# An antibody Fv against a cysteine-rich CPCC domain protein

The target was a cysteine-rich CPCC domain-containing protein from Paenibacillaceae.

Target sequence: MGYICPVCGYDELEKQPYDEKGNESFEICVCCSFEFGVDDMLYTFETYRMEWLSNGAKWLFDTRRSGNWNADEQLKNIDRIKPMYIPYHRPPKP

Starting Fv, with heavy (HC) and light (LC) chains each numbered sequentially: VH: QVQLKESGPDLVQPSQTLSLTCTVSGFSLRRYGIHWVRQPPGKGLEWVGTLRGSETTYYNSALKSRLSISRDTSKNQVFLKLSSLETEDTAMYYCTRDDKGLGGPYYLGYWGQGTSVTVSS VL: DIQMTQTTSSLSASLGDRVTFSCRASQDINDYLNWYQQKPDGTVKLLIFYASSLYSGVPSRFSGSGSGTDYSLTIANLEQEDFATYFCQQFDLFSLTFGSGTKLEIK

The two are predicted to dock like this:
């Protein structure tokens, strides 16, 4: 089991998105396309997630070719992220 | 304003190493991907490789064994090195910066003007 | 690797015409398709991203459509500056693939 994307719940990330000290991985989620250390400076996880869902929850690089994939089920994985690995939300400043 | 400009030699010999520079302004190399794209005479566009803001690289599989992309952030420069040159490497070379919409895929919104490279003995 | 096919290498048209460019992917690419214009001087510009979204500053006579494996770019009311070469391009994190291009020539 890999690391979990705090935006979309994809659970096979190669690196922890943010370590316990808050350092960004700069990994790009292959599912929702969120780039840790880049997009989080412009968008909240929730704002990015809602737009991704409104666009049909499409994969950036589709590693799942099964018809059984479900975005709502994948989103449940977000609850498994320990708080120390998402220690802050940074909404865009005005 | 976002700008990219390619520079390097216009004539090189087979078996040598091509060294090109993409000089950027108006954005941080730590926040955007830079892509190299080439176009052989009379042919279409061919992706060469990508450097992400993290310095992660992705290379065209056909070129991967001869290709290196790196940067000097303090000089706002991205470098392309292509070794063991062949005449088929003759092309116009472009550097380009990606962007993306909220929740969407990447696209190449900013392009340099290109620099012509001829590989000939 | 995903292959992008533009079977038509050139089209001829007159000012004011409507033209459509076609692009086919070797597999479903989930609308991750962009369209670019290359002028005769070599200048490359983005026109359409995400299959149908018009890039900032691009005239509304350009539009994109399609889904799955089949995509189209349409130019309504051709103007002089529209005579150029048009490339489709699939983008994923690990690679980019361009179609071979379709040149639009004045009739």
């Amino acid at each position: 089991m890999g690391y979990i994307c705090p935006v979309c719940g994809y659970d096979e990330l190669e690196k922890q998105p943010y370590d316990e000290k808050g350092n960004e991985s700069f990994e790009i989620c292959v599912c929702c396309s969120f780039e840790f250390g880049v997009d989080d400076m412009l968008y909240t996880f929730e704002t990015y997630r809602m737009e991704w869902l409104s666009n049909g929850a499409k994969w950036l690089f589709d590693t799942r070719r099964s018809g059984n994939w479900n975005a709502d089920e994948q989103l449940k994985n977000i609850d498994r992220i320990k708080p120390m690995y998402i220690p802050y939300h940074r909404p865009p400043k005005p | 304003q976002v700008q990219l400009k390619e520079s390097g030699p216009d004539l090189v010999q087979p078996s040598q190493t091509l060294s090109l520079t993409c000089t950027v302004s108006g954005f941080s190399l730590r926040r955007y991907g830079i892509h190299w794209v080439r176009q052989p005479p009379g042919k279409g566009l061919e992706w060469v490789g990508t450097l992400r803001g993290s310095e992660t690289t992705y290379y065209n599989s056909a070129l991967k064994s001869r290709l290196s992309i790196s940067r000097d952030t303090s000089k706002n420069q991205v470098f392309l090195k292509l070794s063991s040159l062949e005449t088929e490497d003759t092309a116009m070379y472009y550097c380009t910066r990606d962007d993306k919409g909220l929740g969407g895929p990447y696209y190449l919104g900013y392009w340099g003007q290109g620099t012509s490279v001829t590989v000939s003995s | 690797d995903i292959q992008m096919t533009q079977t038509t290498s050139s089209l001829s048209a007159s000012l004011g015409d409507r033209v459509t460019f076609s692009c086919r992917a070797s597999q479903d690419i989930n609308d991750y398709l962009n369209w670019y214009q290359q002028k005769p001087d070599g200048t490359v510009k983005l026109l359409i991203f995400y299959a149908s979204s018009l890039y900032s500053g691009v005239p509304s006579r350009f539009s994109g459509s399609g889904s799955g494996t089949d995509y189209s770019l349409t130019i309504a009311n051709l103007e002089q500056e529209d005579f150029a070469t048009y490339f489709c391009q699939q983008f994923d994190l690990f690679s980019l693939t361009f179609g071979s291009g379709t040149k639009l020539e004045i009739k």

All structures and binding outcomes here were predicted from modeled interfaces, and none was measured.

## The light-chain loops

In the LC F94I variant, the predicted interaction with the target was preserved. LC Phe94, in CDR-L3, had rested against target Val30 and Phe61, whereas the smaller isoleucine found no lasting partner. That hydrophobic contact therefore seemed dispensable. With nothing gained, the starting design remained the current lead.

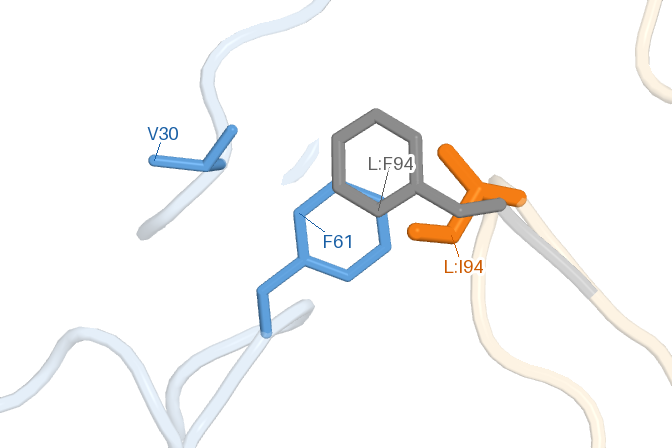
LC F94I beside target Val30 and Phe61, with the old side chain in gray, the new one in orange and target residues in blue. The close-ups each come from a single predicted structure, whose polar contacts are dashed; the text goes by what most predictions agree on, which may be fewer bonds.

With LC Y32H and LC Y50I applied, predicted binding was reduced. LC Tyr32 in CDR-L1 had leaned on target Leu60, and LC Tyr50 in CDR-L2 on target Asn55. Both replacements offered less surface for packing, but the complex could not be modeled reliably, and neither substitution could be blamed alone. Both were dropped.

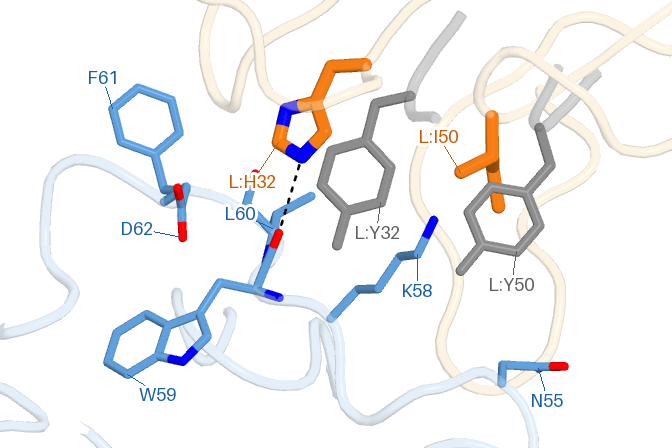
LC Y32H and LC Y50I near target Asn55, Lys58 and Leu60.

Were LC Y50D adopted, the model suggested, the target would be held about equally tightly. The aspartate gave up the ring's contact with target Asn55 and only grazed Lys58, forming no salt bridge despite the opposite charges. CDR-L3 also rearranged its contacts around target Ile28, Leu60 and Phe61. The tyrosine appeared replaceable, but the current lead stayed as it was.

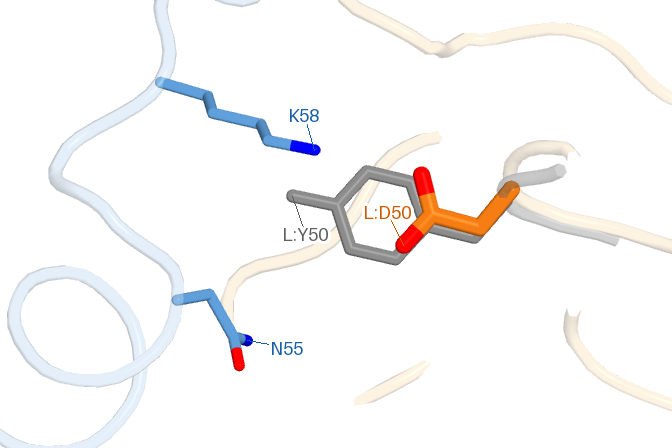
LC Y50D with target Asn55 and Lys58.

## CDR-H2, CDR-H3 and their light-chain neighbors

For predicted binding, pairing HC Y106H with LC D92W was harmful. HC Tyr106 in CDR-H3 had touched target Ile28 and Leu60 and hydrogen-bonded to Glu35, while LC Asp92 in CDR-L3 lay against target Phe61. Histidine may have been too short, or tryptophan too bulky. No dependable structure emerged to decide between these explanations, and the pair was set aside.

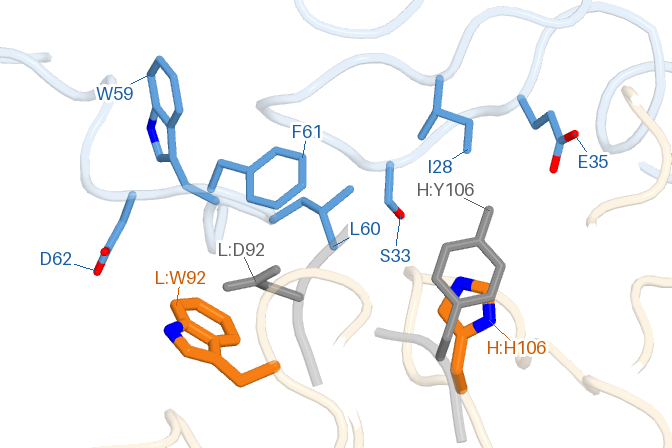
HC Y106H and LC D92W among target Ile28, Glu35, Leu60 and Phe61.

In the HC G103Y variant, the modeled interaction was weakened. HC Gly103 in CDR-H3 had only brushed target Tyr48, Trp52 and Asn55, and the position of the new tyrosine was uncertain. Light contact need not mean spare room: glycine fits tight spaces and allows backbone angles that other residues disfavor. Either property could have mattered, and the glycine stayed.

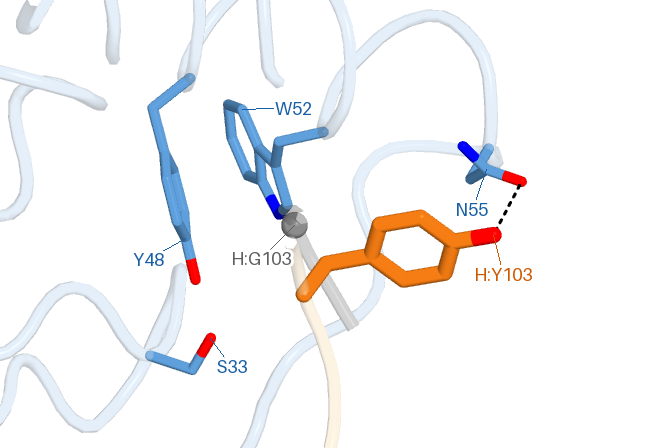
HC G103Y near target Ser33, Tyr48, Trp52 and Asn55.

With HC S54Y and LC L93Y applied, computed binding was greatly reduced. HC Ser54 in CDR-H2 had sat against target Phe26, and LC Leu93 in CDR-L3 against target Ile28 and Leu60. A large ring might have crowded either site, although the model gave no trustworthy placement to confirm it. Neither substitution was kept.

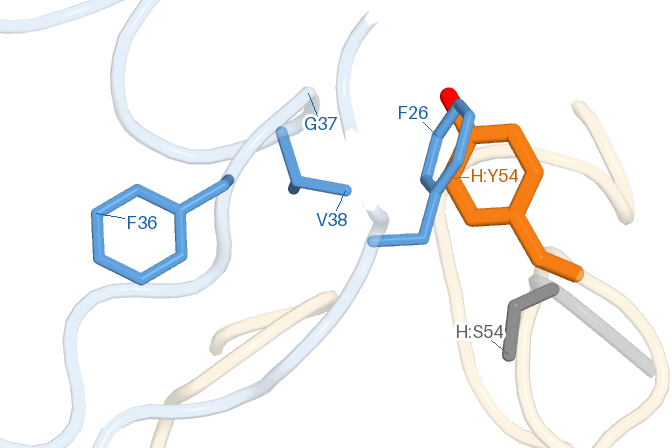
HC S54Y laid onto the earlier design's pose, near target Phe26, Phe36 and Val38.

If HC K100A and LC N30Q were adopted, the target was expected to be held far more weakly. HC Lys100 in CDR-H3 had formed a salt bridge with target Asp39 and hydrogen bonds to Tyr48 and the Ser33 backbone. LC Asn30 in CDR-L1 had simply rested on target Lys58. An alanine side chain can make none of those polar bonds, so it was the likelier culprit, but the substitutions were not separated and the new geometry was unresolved. The current lead stood.

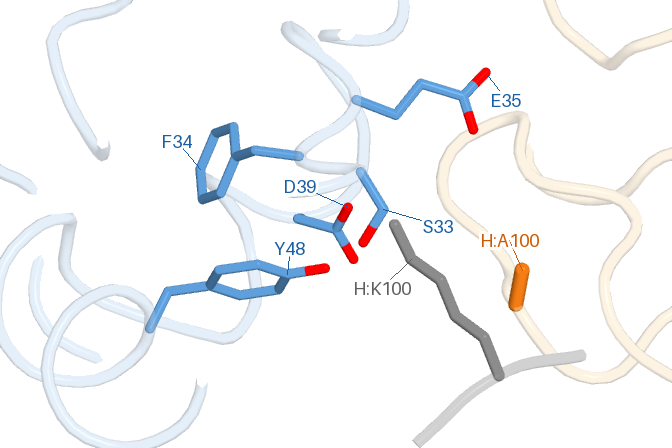
HC K100A laid onto the earlier design's pose, with target Ser33, Asp39 and Tyr48.

For modeled binding, HC R52D together with LC D92P was very harmful. HC Arg52 in CDR-H2 had lain along target Ile28 and formed a salt bridge with Glu35, so aspartate probably turned attraction into repulsion. Proline may also have distorted CDR-L3 where LC Asp92 had met target Phe61. This design could not be placed on the target with confidence and was discarded.

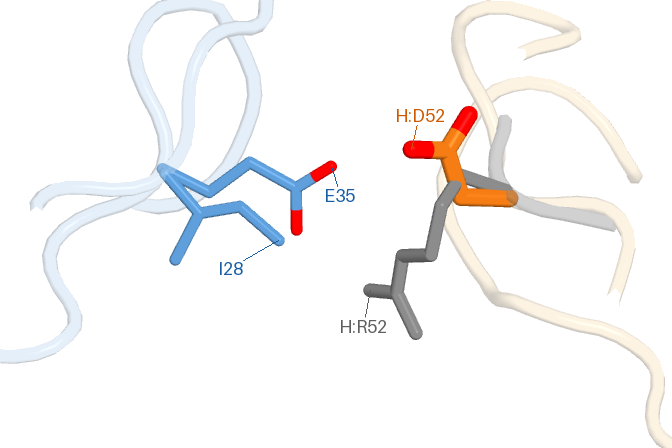
HC R52D laid onto the earlier design's pose, beside target Ile28 and Glu35.

## Around target Lys58 and Leu60

In the variant carrying LC Y50W and LC F94W, the predicted interaction was strengthened. LC Trp50 kept the tyrosine's contact with target Asn55 and also reached Lys58, whose long, positively charged side chain suits a broad indole ring. LC Trp94 lost the phenylalanine's contacts with target Val30 and Phe61 and made no stable new ones. This pointed toward LC Trp50 as the source of the gain, without isolating it.

Elsewhere, LC Leu93 exchanged target Ile28 for Phe61, and HC Tyr106 lost its hydrogen bond to target Glu35. The design, with both tryptophans, became the current lead.

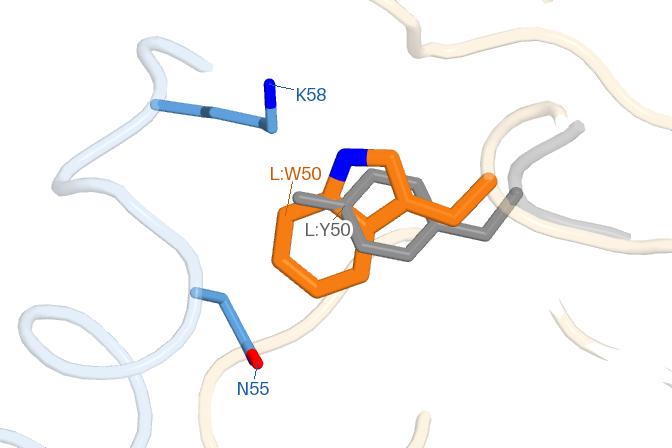
LC Y50W with target Asn55 and Lys58.

With HC Y106K applied, predicted binding was enhanced. In the current lead, this CDR-H3 tyrosine had packed only against target Leu60, and lysine's hydrocarbon stem could do the same. The new hydrogen bonds appeared elsewhere, between HC Arg52 and the target Phe26 backbone, and between the HC Gly104 backbone and target Tyr48. A slimmer, more flexible side chain may have let the loops settle closer. HC Lys106 was carried forward.

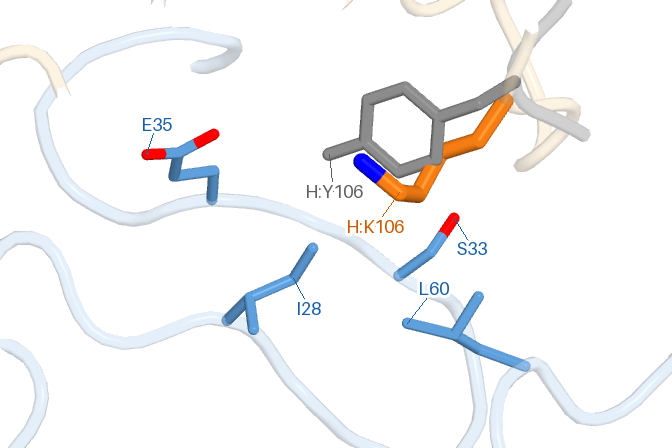
HC Y106K among target Ile28, Ser33, Glu35 and Leu60.

## The tip of CDR-H3

Were HC L102F adopted, the model indicated, the target would be held more weakly. HC Leu102 had nestled against target Tyr43 and Thr47 and the helical residues Tyr48 and Glu51. Phenylalanine met exactly the same partners, so the contacts did not explain the loss. The current lead was unchanged.

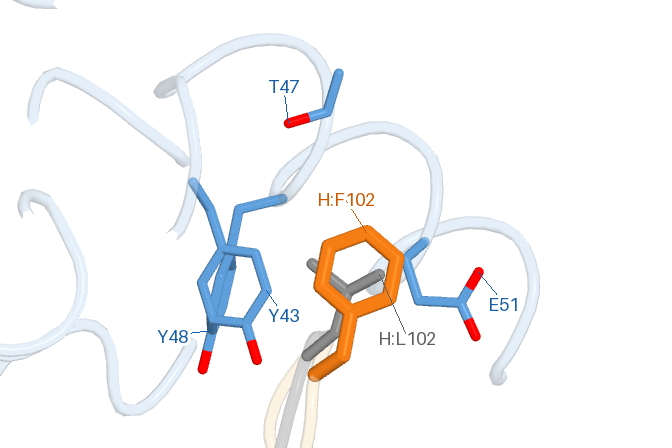
HC L102F with target Tyr43, Thr47, Tyr48 and Glu51.

For computed binding, HC G103F was very harmful. Where glycine had skimmed the target helix, phenylalanine pressed against Tyr48, Glu51, Trp52 and Asn55, and its backbone hydrogen-bonded to Tyr48. HC Lys100 gained contacts too, and HC Lys106 formed a salt bridge with target Glu35.

However, the HC Gly104 backbone lost its hydrogen bonds to target Ser33 and Tyr48, and HC Leu102 left target Thr47. As with tyrosine at this position, the ring may have disturbed the loop's fit. Added contacts did not guarantee a better design, and the glycine was retained.

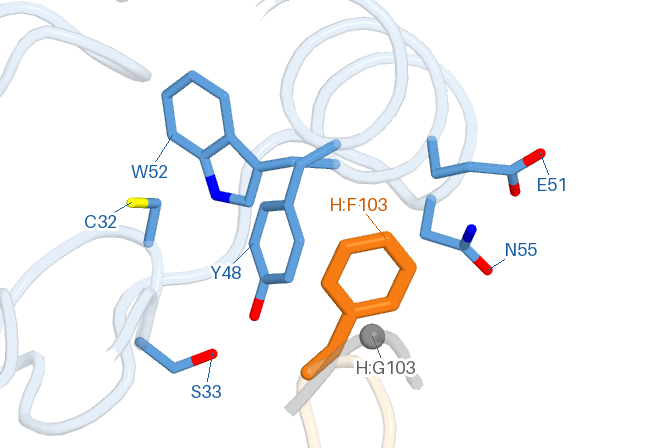
HC G103F near target Tyr48, Glu51, Trp52 and Asn55, with the old binder laid onto the new pose.

In the HC G101L variant, the predicted interaction was greatly weakened. Glycine had lightly touched target Tyr43 and Tyr48, and leucine did no more than graze Ser33 and Tyr48. HC Gly103 and LC Tyr32 gained hydrogen bonds, but HC Gly104 again lost its bond to target Tyr48, and HC Leu102 its contact with target Thr47. The loop seemed to pay for accommodating a side chain that offered little packing in return. The substitution was dropped.

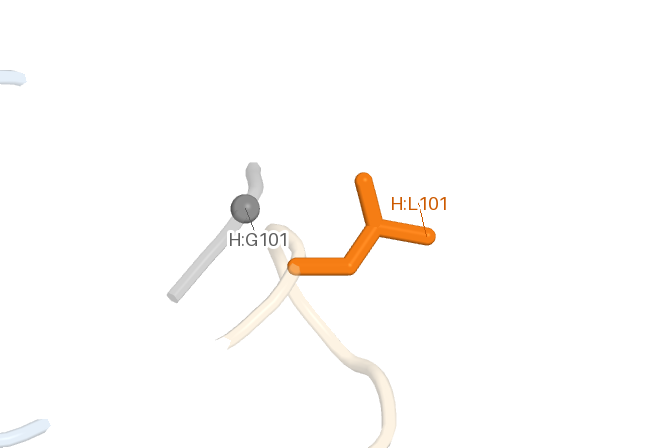
HC G101L, with no target residue close enough to be drawn.

## CDR-H1 and CDR-H2

With HC R31L and HC S54T applied, modeled binding was maintained. HC Arg31 in CDR-H1 had hydrogen-bonded to the target Gly37 backbone and rested on Met41, whereas leucine made only glancing contact with Gly37, Val38 and Met41. HC Thr54, small and polar like serine, stayed against target Phe26. The arginine's contacts looked expendable, unless threonine had offset their loss. Neither substitution entered the current lead.

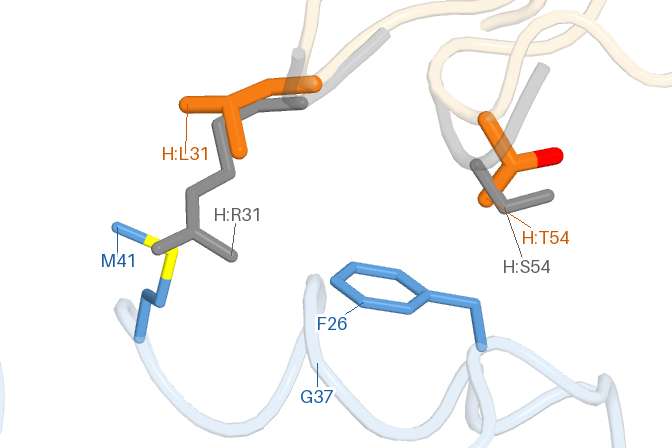
HC R31L and HC S54T near target Phe26, Gly37 and Met41.

If HC R52Y were adopted, the target was predicted to be held far more weakly. HC Arg52 had supplied both a salt bridge to target Glu35 and a hydrogen bond to the Phe26 backbone. The variant yielded no reliable complex, but a neutral ring could not have replaced the charge pair. This single substitution made a clearer case for arginine than the earlier design containing aspartate, and arginine stayed.

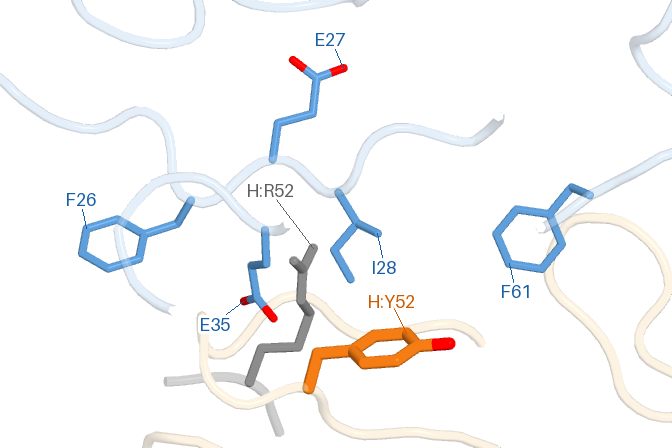
HC R52Y with target Phe26, Ile28 and Glu35.

## CDR-H3 and the light chain

For predicted binding, HC L102F combined with LC F91Q was beneficial. The binder shifted on the target, and HC Phe102 exchanged target Thr47 for Trp52 while keeping Tyr43, Tyr48 and Glu51, a largely aromatic setting suited to its ring. In CDR-L3, LC Phe91 had scarcely reached target Leu60, and glutamine had no consistent partner. Backbone hydrogen bonds to target Ser33 and Tyr48 passed from HC Gly104 to HC Gly101, and HC Lys100 gained a bond to target Tyr48.

HC L102F alone had been unfavorable in the same background, so LC F91Q evidently mattered, perhaps by giving CDR-H3 room to move. Whether it would have helped on its own was not tested. Both substitutions joined the current lead.

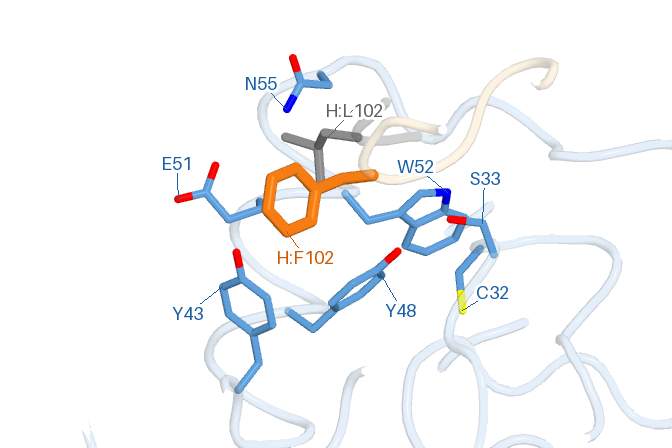
HC L102F among target Tyr43, Tyr48, Glu51 and Trp52, with the old binder laid onto the new pose.

In the variant with LC Y32W and LC S53E, the computed interaction was greatly weakened. LC Tyr32 in CDR-L1 had packed against target Leu60 and Phe61 and hydrogen-bonded to the Trp59 backbone, while LC Ser53 in CDR-L2 had made no regular contact. Tryptophan is larger and lacks the hydroxyl, so it may have spoiled that fit. The structure was too uncertain to check, and the added charge could also have contributed. Neither substitution was kept.

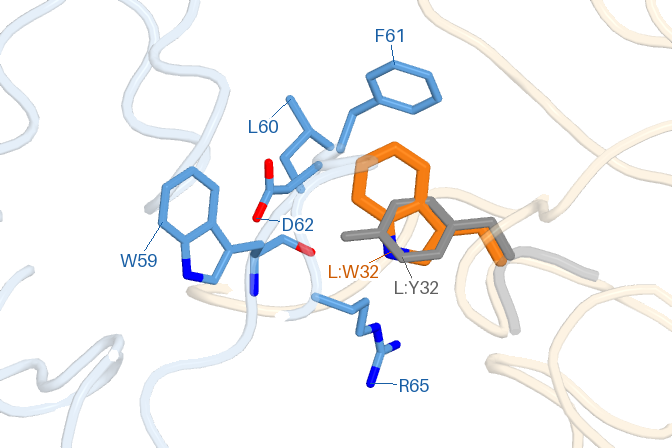
LC Y32W laid onto the earlier design's pose, near target Trp59, Leu60 and Phe61.

## The interface as a whole

The best design carried HC L102F, HC Y106K, LC Y50W, LC F91Q and LC F94W. It was predicted to bind far better than the starting design, with moderate confidence in its modeled interface.

Final sequence: VH: QVQLKESGPDLVQPSQTLSLTCTVSGFSLRRYGIHWVRQPPGKGLEWVGTLRGSETTYYNSALKSRLSISRDTSKNQVFLKLSSLETEDTAMYYCTRDDKGFGGPKYLGYWGQGTSVTVSS VL: DIQMTQTTSSLSASLGDRVTFSCRASQDINDYLNWYQQKPDGTVKLLIFWASSLYSGVPSRFSGSGSGTDYSLTIANLEQEDFATYFCQQQDLWSLTFGSGTKLEIK

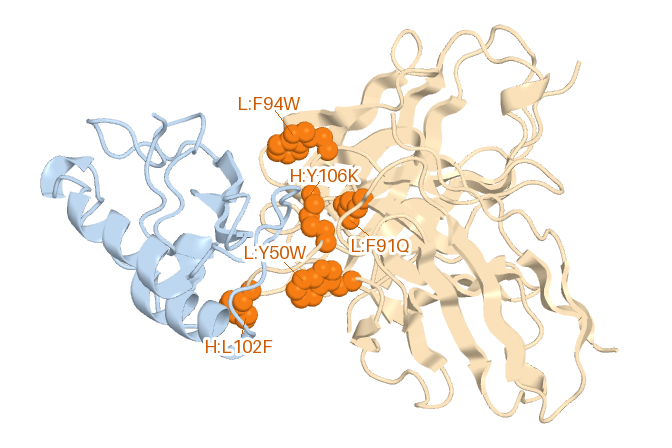
The whole final complex, with the target in pale blue, the binder in pale orange and side chains that differ from the start as orange spheres.

The predictions favored positive side chains opposite the target's acidic residues: HC Arg52 at Glu35 and, on less direct evidence, HC Lys100 at Asp39. They also favored a glycine-rich CDR-H3, whose backbone at HC Gly101, Gly103 and Gly104 hydrogen-bonded to target Cys32, Ser33, Tyr48, Lys58 and Trp59. HC position 102 suited a hydrophobic side chain against target Tyr43 and Tyr48, with phenylalanine favored only alongside LC Gln91.

Around target Leu60 and Phe61, the preferred arrangement used flexible HC Lys106, aliphatic LC Leu93 and the ring and hydroxyl of LC Tyr32, with LC Trp50 against target Lys58 nearby. LC positions 50 and 94 and HC position 31 appeared tolerant of change.

The predictions argued against bulky residues at HC positions 101 and 103, and against removing the positive charge at HC position 52. With less certainty, because the substitutions came in pairs, they also discouraged replacing HC Lys100 or LC Tyr32, and putting large rings at HC position 54 or LC positions 92 and 93.